# Mutating a nanobody against a MoaD/ThiS family protein

The target is a MoaD/ThiS family protein from Thermoprotei.

Target sequence: MKVKVVFLHRAADLVPPDKRNVELELPDNATLKDLLNVIKEKVSKRIGEGVLKKRLIFNIVVNGLSVASLDHRLSDGDVVMFMTPEMGG

Starting nanobody sequence: EVQLLESGGGEVQPGGSLRLSCAASGFSPHVLLDSWYRQAPGKQREWVSHIFRGGGTDYAESVKGRFTISRDNAKNTLYLQMSSLRAEDTAVYYCARFALDDGRLLEVWGQGTLVTVKP

Predicted starting complex, target first:
């Protein structure tokens, strides 16, 4: 399946401009954790590994809705946005 | 075709208030994220606030407690209520929208509205 990944705000500063909006291929039934492993390998080791190891904290938003768990299951065509938490609530 | 038009900018004294509007015209099929950005003269554009599809909001630290983002879905309009304005808030303010249209991610920007905070 394919998902779109968008990096915004300070998360965008951690990737080259040409990788701030990318489409990635995932196995069927993939989760956010699986996506982060693909990000680690194909986009940014710092971001993928940093989030998996809880050294970087982002607000992760799937299709416009915040998600709290890396076990969140993704669907084909999902848009996953990464942005820094600004203590909004 | 989706277009965003900002309005409500102008001159204001320090401590004053303004409300910015961002009217979306055209079809906006599935809005994921609406945002306000600003760009001061000679500086890079910076994020101010956003509101997610689910209604959650976030703010840059420099505007927390002073600015409030909101959205009126019936009018297809995004707002930024600005209070306790400071000289540092002087900038061109832009709205931006991420939306899905037939599986395509669209990123749309307005033309900007100028806010000037004068002594």
């Amino acid at each position: 399946m394919k998902v779109k990944v968008v990096f915004l705000h300070r998360a965008a500063d951690l990737v080259p401009p040409d990788k701030r909006n990318v489409e990635l291929e995932l196995p069927d039934n993939a989760t956010l954790k699986d996506l982060l492993n693909v990000i680690k390998e194909k986009v940014s080791k710092r971001i993928g590994e940093g989030v998996l190891k809880k050294r970087l904290i982002f607000n992760i938003v799937v299709n416009g809705l915040s998600v709290a768990s890396l076990d969140h299951r993704l669907s084909d065509g999902d848009v996953v946005m990464f942005m820094t938490p600004e203590m909004g609530g | 075709e989706v277009q965003l038009l900002e309005s409500g900018g102008g001159e204001v004294q320090p401590g004053g208030s303004l409300r910015l509007s961002c009217a979306a015209s055209g079809f906006s099929p599935h809005v994921l994220l609406d945002s306000w950005y600003r760009q001061a003269p000679g500086k890079q554009r910076e994020w101010v606030s956003h509101i997610f599809r689910g209604g959650g909001t976030d703010y840059a630290e420099s505007v927390k407690g002073r600015f409030t983002i909101s959205r009126d879905n019936a009018k297809n309009t995004l707002y930024l209520q600005m209070s306790s304005l400071r000289a540092e808030d002087t900038a061109v303010y832009y709205c931006a929208r991420f939306a899905l249209d037939d599986g395509r991610l669209l990123e749309v920007w307005g033309q900007g509205t100028l806010v000037t905070v004068k002594p």

All structures here are computed models, and all binding outcomes are predictions drawn from them, not measurements.

## Step 1: Phenylalanine in place of Leu32, tyrosine in place of Phe52

This variant's predicted grip on the target is far looser than before. In the starting design, Leu32 packs against target Asn63, Val79 and Met81, and Phe52 against target Val61 and Met83. The variant cannot be placed reliably, perhaps because these largely nonpolar patches accept extra bulk poorly. The starting design remains the template, the best design so far, on which each step builds.

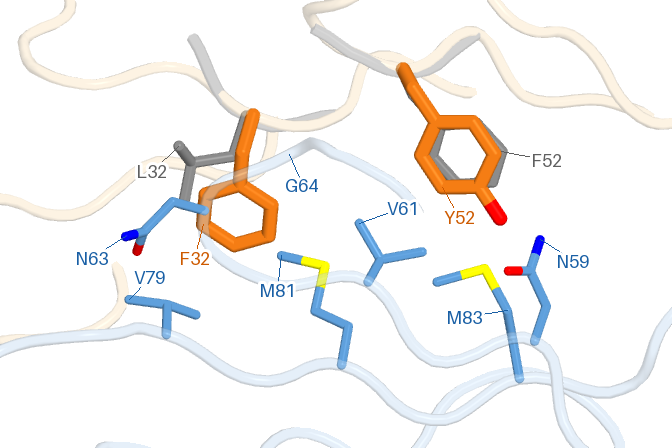
Phe32 and Tyr52 (orange) are overlaid on the template's pose and old side chains (gray), near target Val61, Val79, Met81 and Met83 (blue). The close-ups each come from a single predicted structure, whose polar contacts are dashed; the text goes by what most predictions agree on, which may be fewer bonds.

## Step 2: Leucine in place of His50 and Phe52, tyrosine in place of Arg53, valine in place of Leu105

It seems from the models that this variant binds far less strongly than the template. His50 normally hydrogen-bonds to target His9, and Arg53 to the backbone of target Asn63. Removing both polar side chains may be costly, but no dependable pose emerges to confirm it.

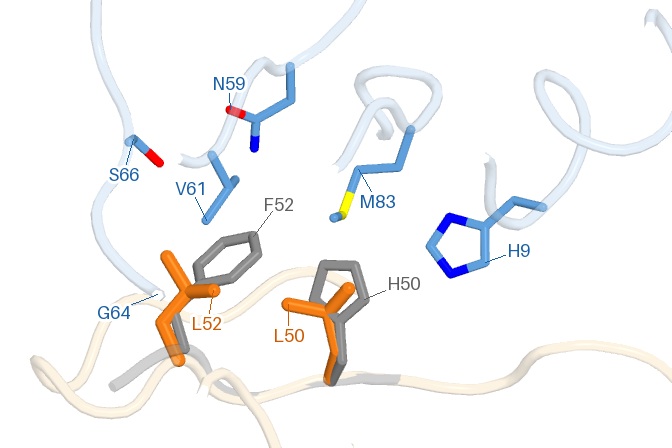
Leu50 and Leu52 are overlaid on the template's pose near target His9, Val61 and Met83.

## Step 3: Proline in place of Leu32, arginine in place of Asp58

Against the template, this pair likely loses heavily on predicted binding. Asp58 only grazes target Asn59 and Glu86, whereas Leu32 is well packed. Proline could remove that packing and distort the CDR1 loop, though the variant's placement is uncertain.

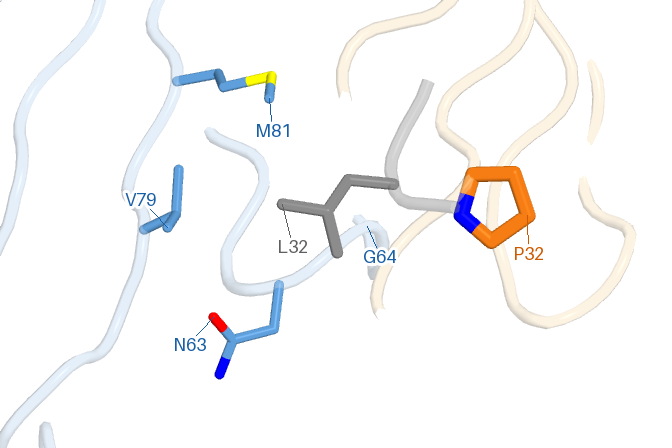
Pro32 is shown with target Asn63, Val79 and Met81.

## Step 4: Leucine in place of Phe52, tryptophan in place of Phe98

Should the binder carry these mutations, its affinity is predicted to rise sharply. Leu52 in CDR2 retains the packing against target Val61 and Met83. Trp98 in CDR3 keeps target Leu8 and Met81 but loses Val6, while binder His50 leaves target Met83.

With no new partners, the contacts do not explain the gain. Leucine may fit its patch better, or the broader indole ring may bury more nonpolar surface, but neither can be credited alone. This variant becomes the template.

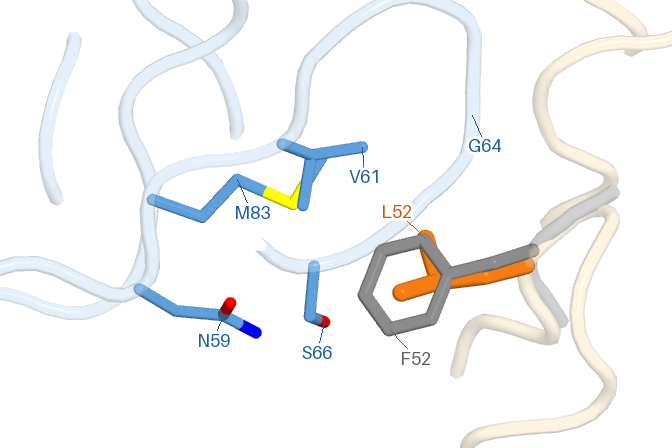
Leu52 is shown with target Val61 and Met83.

## Step 5: Threonine in place of Arg53, histidine in place of Gly54, tyrosine in place of Asp58, glutamine in place of Leu105

Once these mutations are in the sequence, affinity is expected to be much lower. In the template, Arg53 lies along target loop residues Asn63 to Leu65, and Leu105 rests on target Lys4 and Val79. Shortening one and making the other polar could weaken both sites, although modeling finds no convincing arrangement.

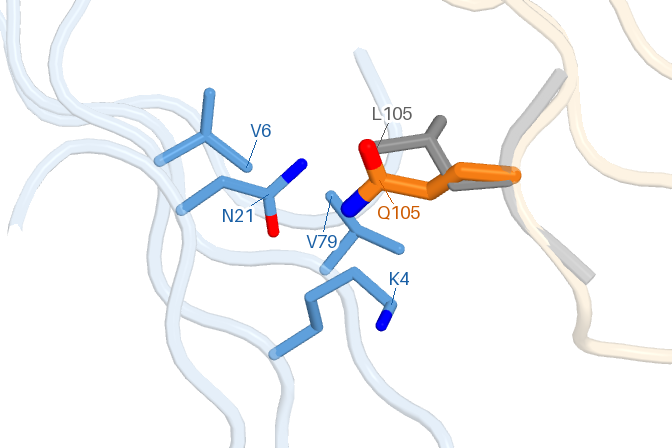
Gln105 is overlaid on the template's pose near target Lys4 and Val79.

## Step 6: Aspartate in place of Leu33, tyrosine in place of Trp98, isoleucine in place of Leu100, glutamate in place of Asp102

Seemingly, this variant's computed affinity is far lower than the template's. Asp33 still meets target Met83 and adds a hydrogen bond to His9, while Tyr98 keeps target Leu8 but loses Met81. Ile100 stays on target Val79, and binder position 102 still lacks a steady partner. The new bond may not repay the lost packing and the cost of stripping water from a carboxylate.

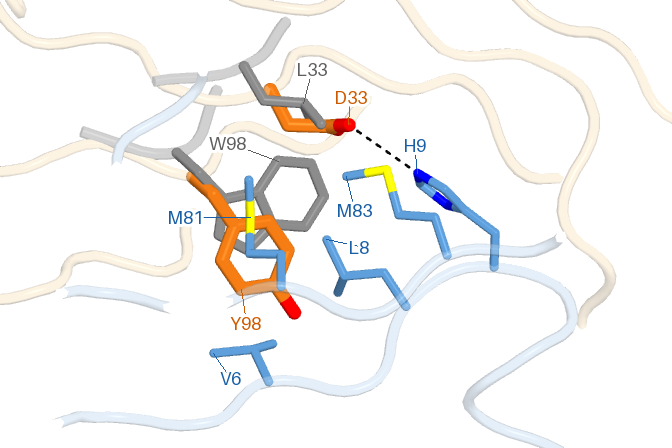
Asp33 and Tyr98 are shown with target Leu8, His9, Met81 and Met83.

## Step 7: Isoleucine in place of Leu33, glutamate in place of Arg53, arginine in place of Gly54 and Leu100

This variant's modeled grip is much looser than the template's. Ile33 extends its packing from target Met83 to Leu8 and Met81, and Arg100 trades target Val79 for hydrogen bonds to Asn63 and the Gly77 backbone. Glu53 loses arginine's hydrogen bonds and, like Arg54, merely brushes the target loop. The losses plausibly outweigh the additions.

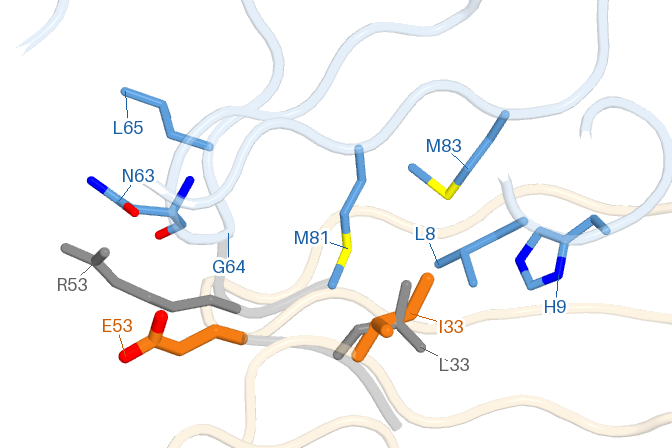
Ile33 and Glu53 are shown with target Leu8, Asn63, Gly64 and Met83.

## Step 8: Tyrosine in place of Leu52, asparagine in place of Arg53

It seems from the prediction that this variant binds far less strongly than the template. Tyr52 still contacts target Val61 and Met83. Asn53 preserves the backbone hydrogen bond with target Gly64 but loses the bond to Asn63 and the packing against Leu65. Asparagine may be too short, and tyrosine's bulk may also contribute.

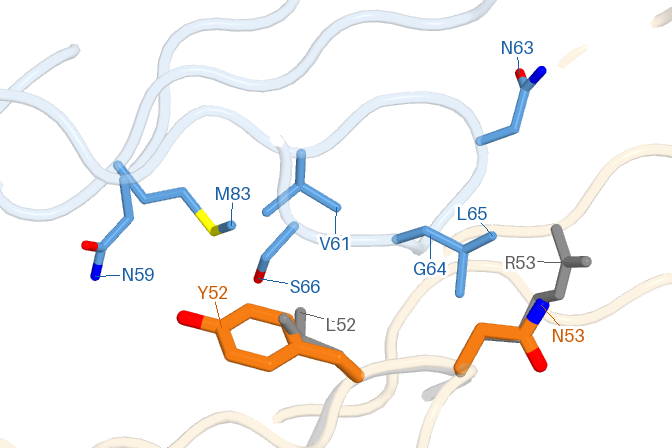
Tyr52 and Asn53 are shown with target Val61, Asn63, Leu65 and Met83.

## Step 9: Histidine in place of Leu52, valine in place of Leu105

Against the template, this pair likely loses on computed binding by a wide margin. His52 exchanges packing against target Val61 and Met83 for hydrogen bonds to Ser66, Glu86 and the Gly64 backbone. Binder Gly54 also gains a backbone bond to target Gly64, while Val105 keeps target Val79 but loses Lys4. Hydrogen bonds, which compete with water, appear to be poor substitutes for packing here.

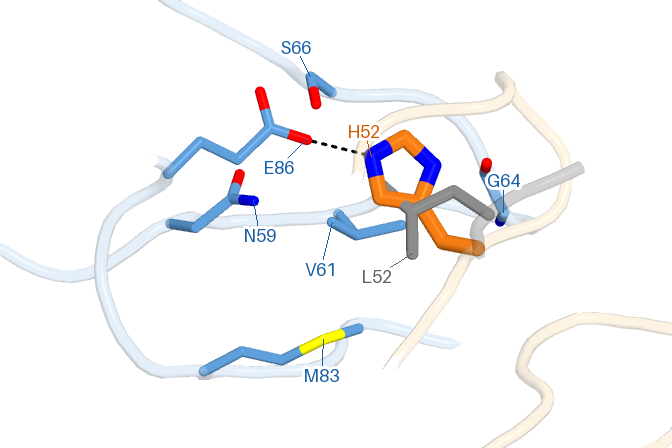
His52 is shown with target Val61, Gly64, Ser66, Met83 and Glu86.

## Step 10: Tyrosine in place of Leu52, leucine in place of Arg53, asparagine in place of Gly54, aspartate in place of Leu105

Should the binder carry these mutations, its predicted affinity will fall steeply. No trustworthy pose results. Possible causes include Leu53, whose side chain cannot hydrogen-bond to target Asn63, and Asp105, which puts a charge where leucine covers target Val79.

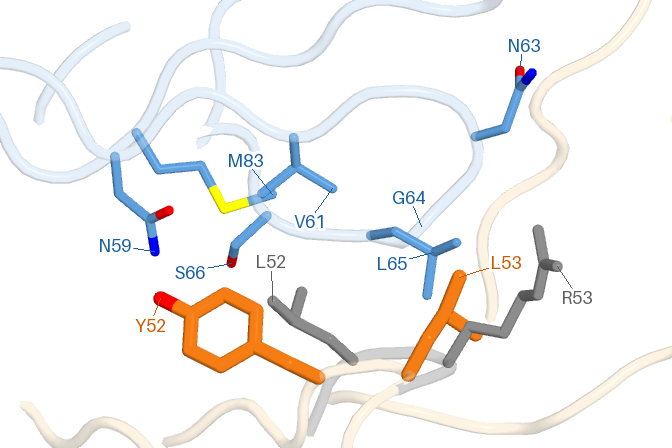
Tyr52 and Leu53 are overlaid on the template's pose near target Val61, Asn63 and Met83.

## Step 11: Aspartate in place of Leu33, threonine in place of Ser35, tyrosine in place of Arg53, phenylalanine in place of Asp58

Once these mutations are present, modeled affinity is far lower. The template's Ser35 and Asp58 only skim target His9 and Thr84, respectively. Placing a charge beside target Met83 and removing binder Arg53 therefore seem likelier causes, but the variant's contacts are unresolved.

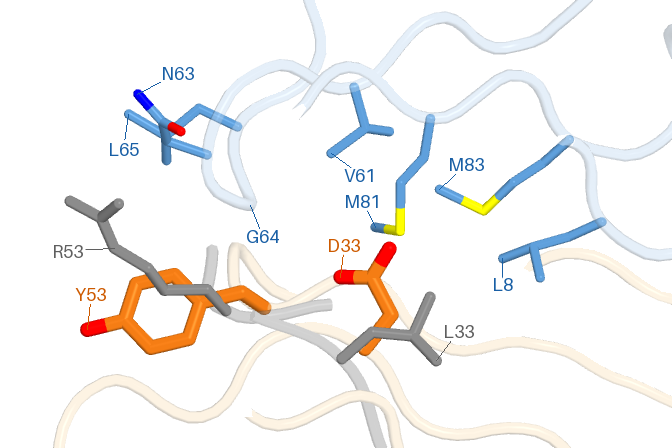
Asp33 and Tyr53 are shown with target Asn63, Leu65 and Met83.

## Step 12: Isoleucine in place of Leu32, arginine in place of His50

Seemingly, this variant's predicted affinity is much lower than the template's. Ile32, branched nearer the backbone, keeps target Val79 and Met81 but loses Asn63 and Gly64. Arg50 packs against target His9 and Met83 without histidine's hydrogen bond to His9. New packing between binder Asp58 and target Glu86 apparently fails to compensate.

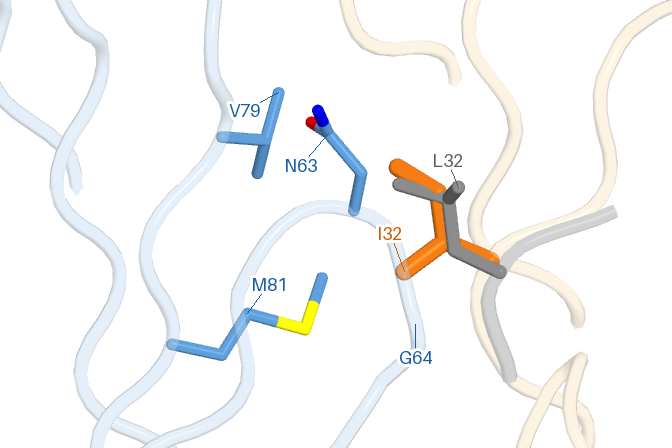
Ile32 is shown with target Asn63, Gly64, Val79 and Met81.

## Step 13: Threonine in place of Leu32, histidine in place of Ser35, serine in place of Leu52, tryptophan in place of Gly54

This variant's expected grip is far looser than the template's. The two leucines together cover target Val61, Val79, Met81 and Met83. Small polar replacements probably cannot bury this surface, although the models settle on no clear pose.

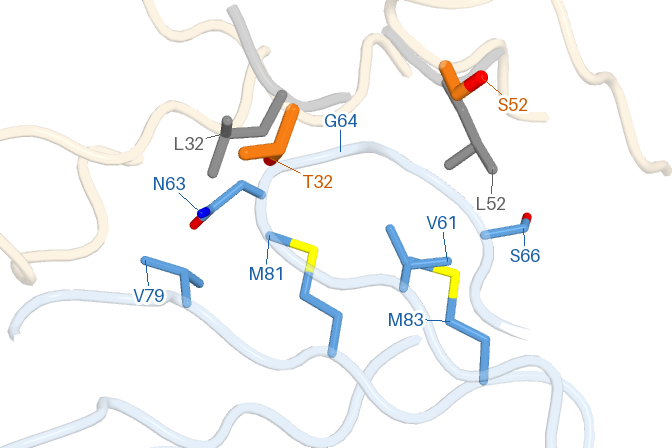
Thr32 and Ser52 are overlaid on the template's pose near target Val61, Val79, Met81 and Met83.

## Step 14: Glutamine in place of Leu52 and Arg53, serine in place of Gly54, proline in place of Asp58

It seems from the models that this variant binds much less strongly than the template. Its position on the target is uncertain. CDR2 may lose both its nonpolar hold on target Val61 and Met83 and its attachment to the target's Asn63 loop.

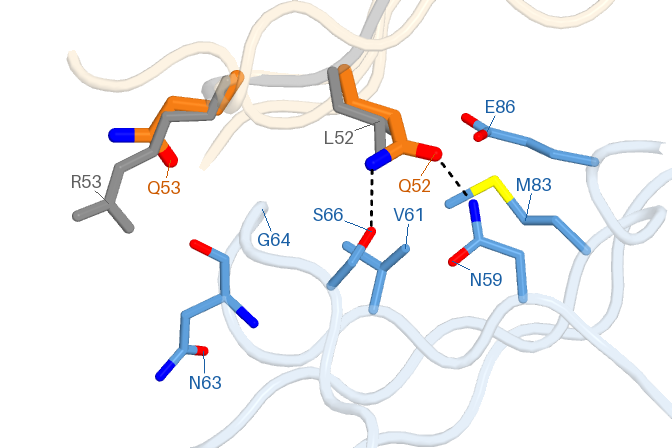
Gln52 and Gln53 are shown with target Val61, Asn63 and Met83.

## Step 15: Glutamate in place of Arg53 and Gly54, arginine in place of Trp98, isoleucine in place of Leu105

Against the template, this set likely loses badly on predicted binding. Arg98 brings charge where tryptophan meets nonpolar target Leu8 and Met81, and Glu53 cannot donate a side-chain hydrogen bond to the target backbone. Without a reliable pose, both explanations remain tentative.

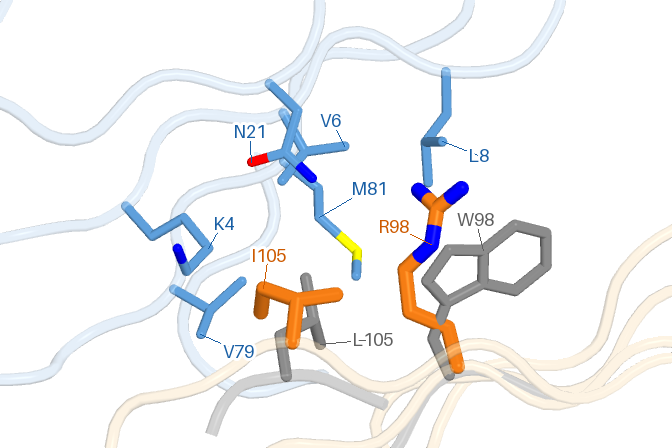
Arg98 and Ile105 are overlaid on the template's pose near target Lys4, Leu8, Val79 and Met81.

## Step 16: Leucine in place of His30, isoleucine in place of Thr57 and Leu100, histidine in place of Glu107

Should the binder carry these mutations, its affinity is predicted to rise. Ile100 packs against target Val79 as leucine does, and binder positions 30, 57 and 107 make no lasting contact before or after. Elsewhere, Gly54 gains a backbone hydrogen bond with target Gly64, and Trp98 reaches target Val6. The benefit may come indirectly from shifted loops, and no single mutation can claim it. This variant becomes the template.

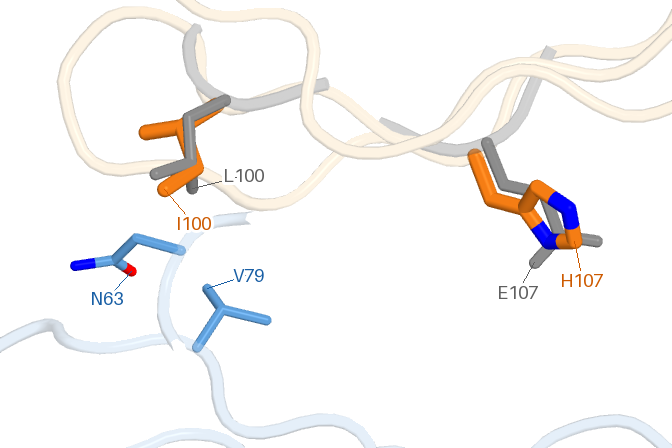
Ile100 and His107 are shown with target Asn63 and Val79.

## The resulting design

The best design combines the mutations of steps 4 and 16, and is predicted to bind far better than the starting nanobody.

Final sequence: EVQLLESGGGEVQPGGSLRLSCAASGFSPLVLLDSWYRQAPGKQREWVSHILRGGGIDYAESVKGRFTISRDNAKNTLYLQMSSLRAEDTAVYYCARWAIDDGRLLHVWGQGTLVTVKP

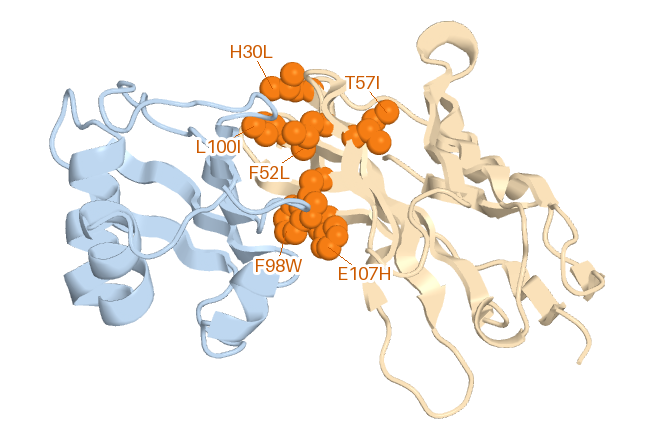
The final complex shows the target in pale blue and the binder in pale orange, with side chains changed from the start as orange spheres.

## What this target wants from a binder

The predictions favor nonpolar side chains over the target's strands: Leu32 on target Val79 and Met81, Leu52 on Val61 and Met83, Trp98 on Val6, Leu8 and Met81, leucine or isoleucine at position 100 on Val79, and Leu105 on Lys4 and Val79.

At the target's loops, they favor specific hydrogen bonds. Binder Trp47 and His50 bond to target His9, the long Arg53 reaches the backbone of target Asn63, and Gly54 pairs with the backbone of target Gly64.

The predictions disfavor variants that replace Arg53, alter Leu32 or His50, or put polar or charged groups at binder positions 33, 52, 98, 100 or 105, even when new hydrogen bonds form. Because every step combines mutations, these preferences for individual positions remain inferences.